# Side-chain recognition between a minibinder and a Nocardia DUF3558 protein

The target is a DUF3558 domain-containing protein from Nocardia donostiensis.

Target sequence: MLVLAGCGETSGDSGKRNRGADVQHNGSAATTTAQQAALWDPCALPETATDKTGLDASSKKTGIAGVDFTEAGWKVCSWRSEARWYTLAIMSGAPTLDEVKNRPDFTGFAPRSIDSREAVQYKSVGDTDGHKCGIAVELSQGVVLFDVQVRYSVGRQGDPCAEAERHASDLASYLPKS

Starting binder sequence: MNLKEAIDALEEAVKNRDIKAIDEVFKDLEGLDFAPMLTGKEVNKIKDPEKKIKTARKFLDFV

Backbone model:
Amino acid sequence: MLVLAGCGETSGDSGKRNRGADVQHNGSAATTTAQQAALWDPCALPETATDKTGLDASSKKTGIAGVDFTEAGWKVCSWRSEARWYTLAIMSGAPTLDEVKNRPDFTGFAPRSIDSREAVQYKSVGDTDGHKCGIAVELSQGVVLFDVQVRYSVGRQGDPCAEAERHASDLASYLPKS
Amino acid sequence: MNLKEAIDALEEAVKNRDIKAIDEVFKDLEGLDFAPMLTGKEVNKIKDPEKKIKTARKFLDFV
């Protein structure tokens, strides 16, 4: 069998030239659809895991409010807590933890570690009532956010930062391996 | 407008099926404390009035 791929003239080895058929078709520009499709999907968490961390299985939805963020580069799943005073959105995306720290809508960053992964707690810039807190956890493919929102109809009945960290810790073993 | 006032306005707009009021509330919400700022932008892209009302109702269930 002839090994032409190395090659082609200009190409391969001594056959450097050129013989080159240019068969490269890699995704060098390539935060490609295939890479987005490879993002970890928080809706694939088993119901036993989400039940154990206190999420209401009947409330599970792709995205937020029926809006799917996959074309914007985020795989998102959301639940109401069984405690009823907050909702959790888990958001998996290609941005790095450093890019999360540079978001203009996030503030109050505090270092955390979740299952030996680098993580950061964050708050929202406009959140005067302390209704939002999240944990962003580094993945090899980007980041996952565990974002807690206090429900206005109930009001805060605990610490949303503590709940975000607890969910991240409880679910960390399901995150993709490096 | 704070988040509670915006939610109350959205409830009334959905009850009245008032598309213009829904759009106005979601514009105000874009400047508020939502971690996924994309929600307001994605709702504003919805052209179908019935889908917009349904999405606003789902948002009210979320918050």
């Amino acid at each position: 069998m002839l090994v032409l791929a190395g090659c082609g003239e200009t190409s391969g080895d001594s056959g450097k030239r050129n013989r080159g058929a240019d068969v490269q078709h890699n995704g060098s520009a390539a935060t490609t659809t295939a890479q987005q499709a490879a993002l970890w999907d928080p809706c694939a968490l088993p119901e036993t895991a989400t039940d154990k961390t206190g999420l209401d299985a009947s409330s599970k939805k792709t995205g937020i409010a029926g809006v799917d963020f996959t074309e914007a580069g985020w795989k998102v799943c959301s639940w109401r807590s069984e405690a009823r005073w907050y909702t959790l959105a888990i958001m998996s995306g290609a941005p790095t933890l450093d890019e999360v720290k540079n978001r203009p809508d996030f503030t109050g960053f505090a270092p955390r570690s979740i299952d030996s992964r680098e993580a950061v707690q964050y708050k929202s810039v406009g959140d005067t009532d302390g209704h939002k807190c999240g944990i962003a956890v580094e993945l090899s493919q980007g980041v996952v956010l565990f974002d807690v929102q206090v429900r206005y109809s109930v009001g805060r009945q605990g610490d949303p930062c503590a709940e975000a960290e607890r969910h991240a810790s409880d679910l960390a073993s399901y995150l993709p391996k490096s | 407008m704070n988040l509670k006032e915006a939610i109350d306005a959205l409830e009334e707009a959905v009850k009245n099926r008032d598309i213009k009021a829904i759009d106005e509330v979601f514009k105000d919400l874009e400047g508020l404390d939502f971690a996924p700022m994309l929600t307001g932008k994605e709702v504003n892209k919805i052209k179908d009035p019935e889908k917009k009302i349904k999405t606003a109702r789902k948002f009210l269930d979320f918050v």

All structures and effects described here are computed, and none has been confirmed by experiment.

## Contacts around target A65 and Y152

The first mutant combines V43→E in binder helix 3 with F59→I in helix 4, and ranks worse than its parent, the starting design. The original side chains only graze a target loop, V43 at V67 and F59 at A65. The mutant cannot be placed reliably on the target, so its contacts offer no explanation. The parent is retained.

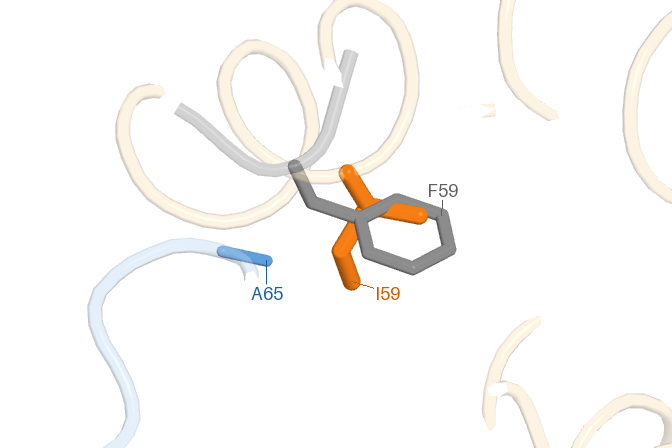
F59→I near target A65, with the old side chain in gray, the new one in orange and target residues in blue. Only one of the repeated predictions is pictured each time, with dashes for its possible hydrogen bonds; the text counts only contacts that most of the models share.

E11→R in helix 1, together with K41→R in helix 3, is predicted to stabilize the complex greatly. Neither original residue has a steady contact; R11 now brushes target Y152, while R41 still has none. The main gains lie elsewhere: binder N2 hydrogen-bonds to target T128, and binder L3 forms a backbone hydrogen bond with target G126 and packs against K132. The effect may therefore be indirect, and neither arginine can be credited alone. This mutant becomes the parent.

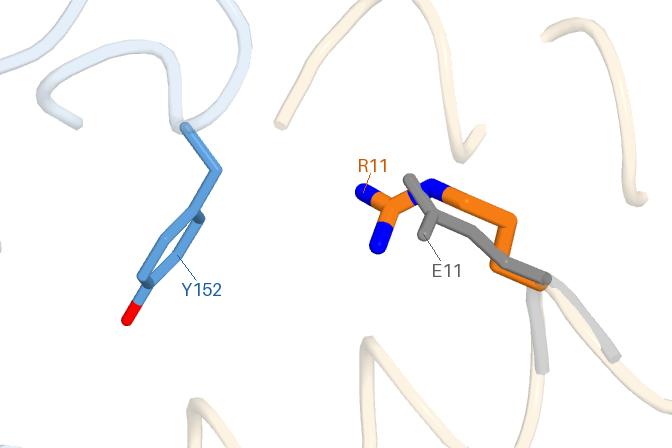
E11→R beside target Y152, with the old binder laid onto the new pose.

Pairing F59→W with D61→E in helix 4 ranks far worse. The parent's F59 packs against target I64, whereas W59 only skims I64 and A65. Position 61 stays at the fringe of target R151. The larger indole may fit poorly, although the longer acid could also contribute.

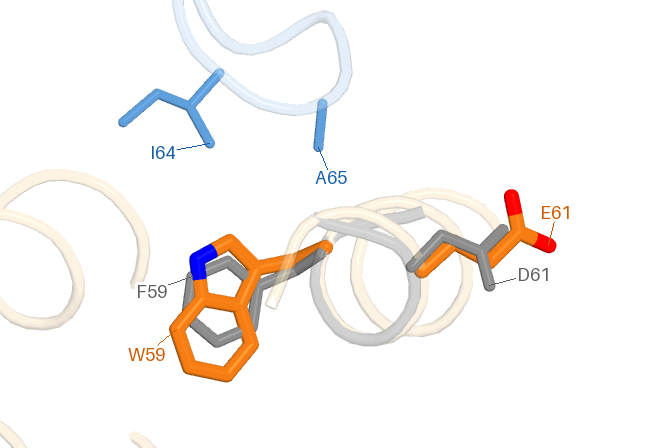
F59→W and D61→E, shown with target I64 and A65.

T55→G, also in helix 4, is predicted to impair binding severely. Threonine touches target A65 and V67 only lightly, and the mutant has no dependable pose. Since glycine removes the side chain and favors flexibility over helix formation, the cost may lie in the binder's own structure.

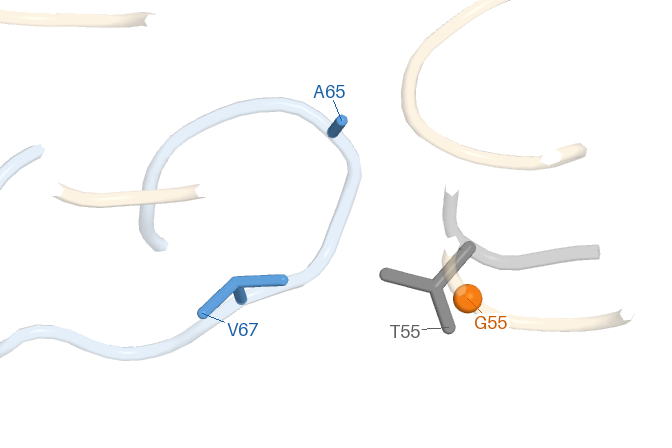
T55→G near target A65 and V67.

## The target's G126 loop and nonpolar surface

In helix 2, L32→Y is predicted to be very harmful. Leucine packs against target G126 and shares a backbone hydrogen bond with it; tyrosine makes only glancing contact with target D105, V125 and G126. Binder N2 and L3 also lose their hydrogen bonds to this loop, and binder D33 leaves target S124. A bulky ring plausibly prevents the close approach that backbone pairing requires.

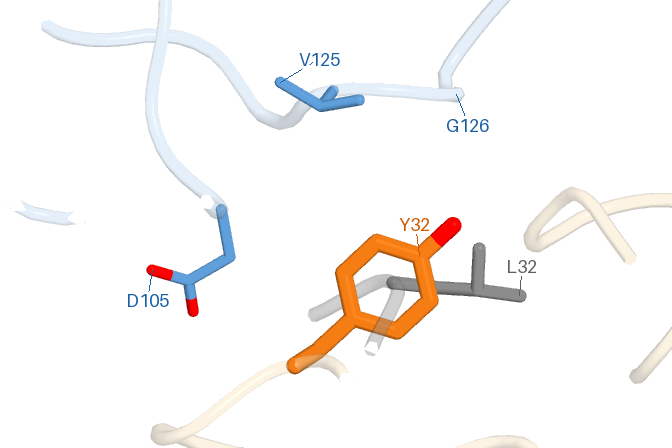
L32→Y with target D105, V125 and G126, the old binder laid onto the new pose.

The mutant carrying A35→L in helix 3 and V63→L at the C terminus ranks much worse. L35 packs against target I64 and M91, where alanine merely grazed I64. L63 preserves the valine's packing on target Q149 and its backbone bond to Y152. Binder F62, however, loses its backbone hydrogen bond to target T87, suggesting that added bulk at one site or both shifts the fit.

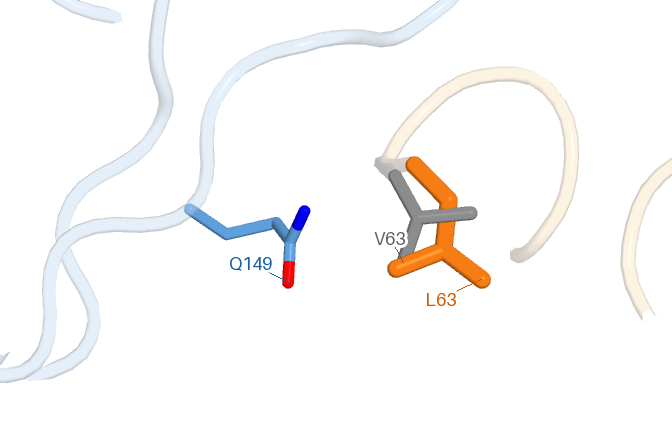
V63→L beside target Q149.

F59→I combined with D61→H is predicted to destabilize the complex strongly. In the parent, these residues pack on target I64 and lightly touch R151, respectively. The mutant removes both a phenyl ring and a negative charge, and its placement is too uncertain to show which matters.

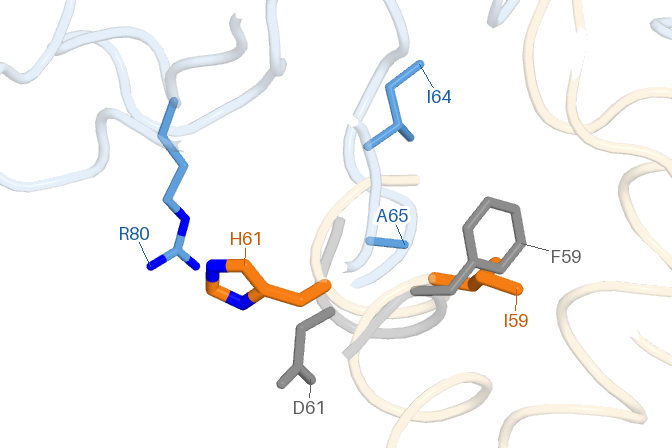
D61→H and F59→I with target I64, A65 and R80.

With L38→Y in helix 3, predicted binding is greatly impaired. Leucine rests against target F69 and W74, while tyrosine trades W74 for A72. Binder L3 gains packing on target Y152, and binder F34 a backbone hydrogen bond to D105. However, the hydrogen bonds from binder N2 and L3 to the G126 loop disappear, as does the contact of L3 with target K132. The larger side chain appears to reseat the binder.

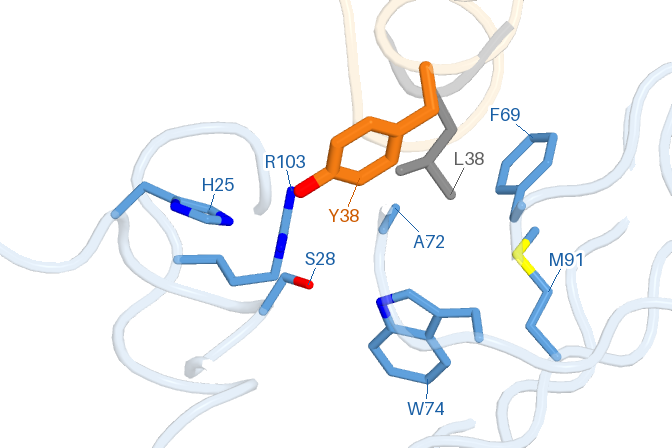
L38→Y among target residues including F69, A72 and W74.

L3→Y in helix 1 and E42→Y in helix 3 together rank far below the parent. Y3 keeps the backbone bond to target G126 and adds a hydrogen bond to Q149, but gives up the leucine's packing on G126, D127 and K132. Y42 retains the glutamate's contact with target V67 but not with F69. Binder F34 again bonds to target D105, yet the new polar contacts apparently fail to offset the lost packing.

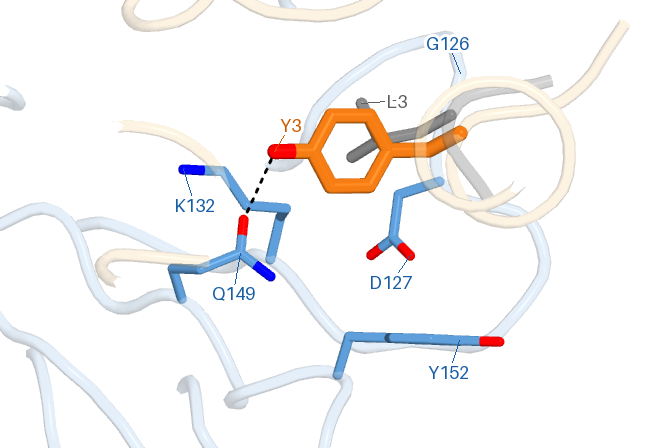
L3→Y with target G126, D127, K132, Q149 and Y152.

The helix 2 pair G31→S and L32→V is predicted to impair binding. V32 keeps both the packing and the backbone bond to target G126, and S31 grazes target D105 where glycine grazed D105 and V125. Binder F34 gains its bond to D105, and binder D33 moves away from the like-charged target D147. These contacts do not explain the decline.

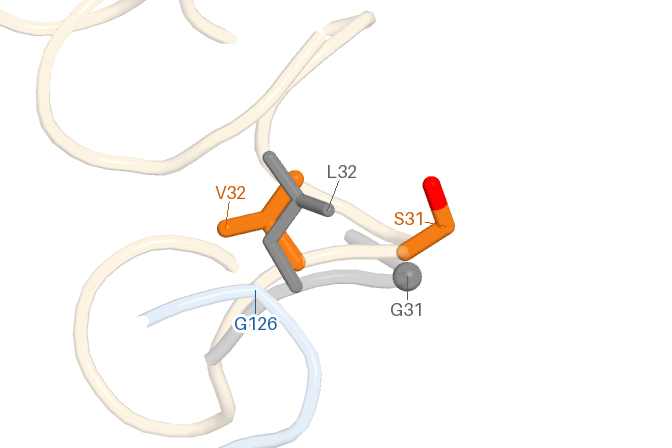
L32→V and G31→S near target G126.

## Helices 3 and 4 opposite target I64 to W74

On its own, F59→I ranks far worse. The parent's ring packs against target I64, and the isoleucine mutant has no reliable pose. This substitution could thus account for the declines of both earlier mutants containing it, leaving the effects of V43→E and D61→H unknown. Hydrophobicity alone seems insufficient here: a β-branched chain may be a poor replacement for a flat ring.

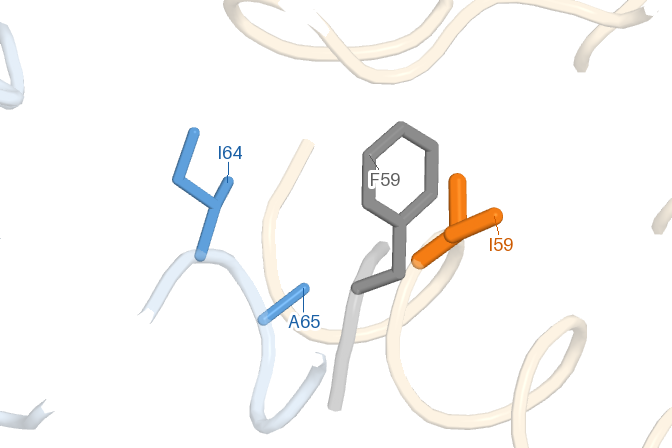
F59→I opposite target I64 and A65.

A35→N with D61→Q is predicted to be highly destabilizing. The original residues make only marginal contact, with target I64 and R151 respectively, and the mutant's position is uncertain. An amide may be unwelcome near nonpolar I64, or the loss of an acid near an arginine may matter; the two cannot be separated.

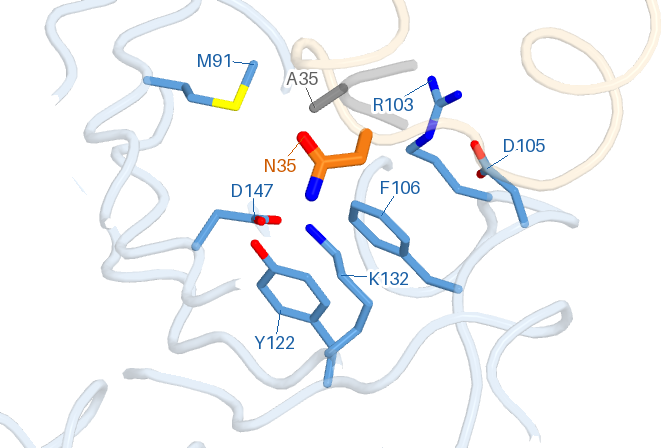
A35→N with target residues including M91, R103, D105 and F106, the mutant laid onto the parent's pose.

A large drop in predicted binding follows E42→F. Phenylalanine packs against target V67 and F69 just as glutamate does, so the contacts leave the result unexplained. Together with the earlier tyrosine mutant, it suggests that a nonpolar neighbor does not necessarily call for an aromatic partner.

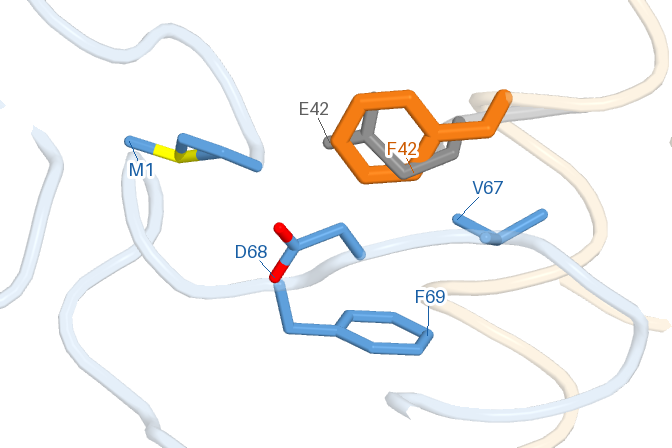
E42→F beside target V67, D68 and F69.

L38→A is predicted to be very harmful, and the mutant cannot be positioned with confidence. Alanine is probably too short to reproduce the leucine's packing on target F69 and W74. Since tyrosine also fares badly, this site seems to select for size and shape. The parent still carries only E11→R and K41→R.

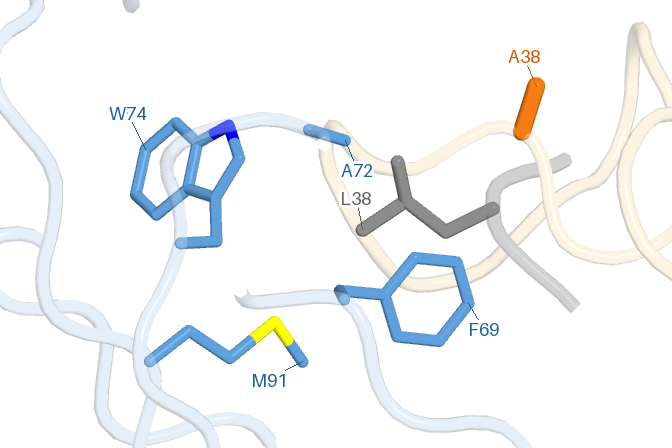
L38→A facing target F69, A72, W74 and M91.

## The target loops at T128 and I64

N2→T near the N terminus, combined with F59→Y, is predicted to improve binding. T2 keeps the asparagine's packing against target T128 but loses its hydrogen bond, and Y59 packs against target I64 as phenylalanine did. The contacts do not explain the gain, and neither substitution is isolated. Unlike isoleucine or tryptophan, however, tyrosine closely preserves the shape of the original ring. Both substitutions pass into the new parent.

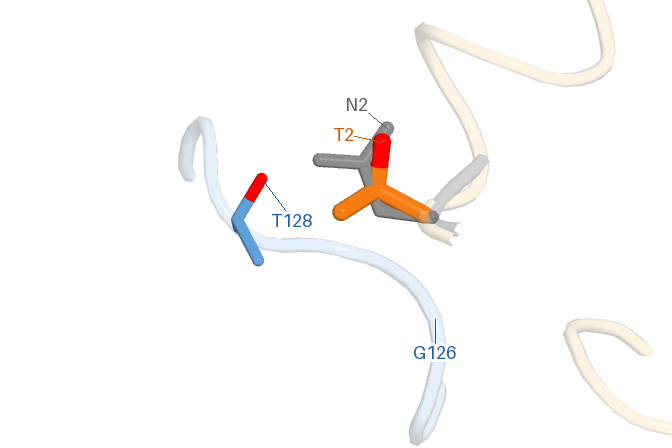
N2→T near target G126 and T128.

T39→F in helix 3 ranks better than that parent. Threonine barely reaches target I64 and F69, whereas phenylalanine packs against I64, A65, V67 and F69. The ring probably helps by covering nonpolar surface that the small polar residue left underused. Binder L32 also gains a backbone hydrogen bond to target V125, and binder V63 gains packing on Y152. Binder L3 and K58 lose contact with target K132 and A65, respectively. The substitution is kept.

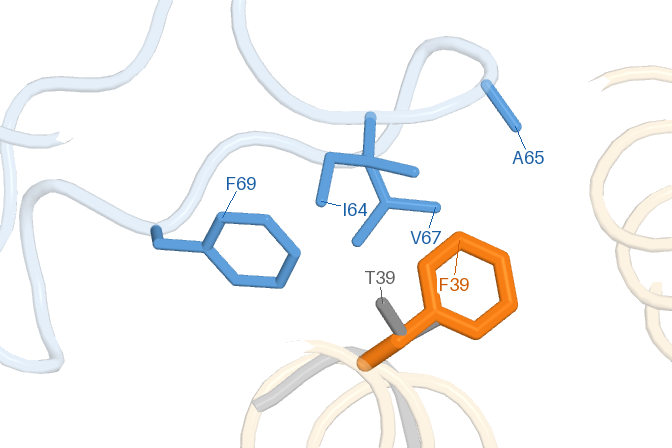
T39→F with target I64, A65, V67 and F69.

## The interface as a whole

The best design carries N2→T, E11→R, T39→F, K41→R and F59→Y. It ranks far better than the starting binder, and its interface is predicted with confidence.

Final binder sequence: MTLKEAIDALREAVKNRDIKAIDEVFKDLEGLDFAPMLFGREVNKIKDPEKKIKTARKYLDFV

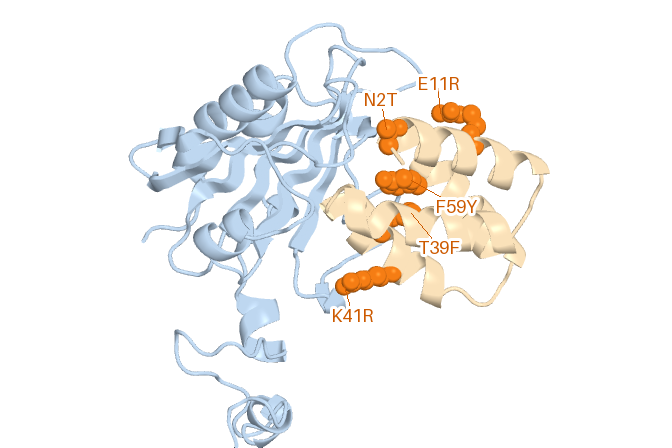
The final complex, with the target in pale blue, the binder in pale orange and the side chains that differ from the start as orange spheres.

The predictions favor a binder that covers the target's nonpolar surface with closely fitted side chains. Binder F39 spans the loop from I64 to F69, a medium-sized leucine at 38 meets F69 and W74, and F34 packs against W74, M91, R103, F106 and L145. Position 59 appears to suit a single aromatic ring against target I64, while binder F62 contacts I64, S78 and T87.

Backbone hydrogen bonds complement this packing. Binder L3 and L32 pair with the target's G126 loop, and leucine is the favored residue among those tried at both sites. Binder F62 bonds to target T87, and binder V63 to Y152, against which binder K4 and I7 also pack. Binder D33 and D61 form salt bridges with target K132 and R80, although their individual worth is untested. The arginines at binder positions 11 and 41 are favored as a pair despite making little direct contact.

The predictions disfavor tyrosine at binder position 32, tyrosine or alanine at 38, phenylalanine at 42, glycine at 55 and isoleucine at 59. They also suggest caution with larger residues at 3 and 35 and with tryptophan at 59, though these appear only in double mutants. Added bulk is favored where it fills unused nonpolar surface while preserving the backbone pairing.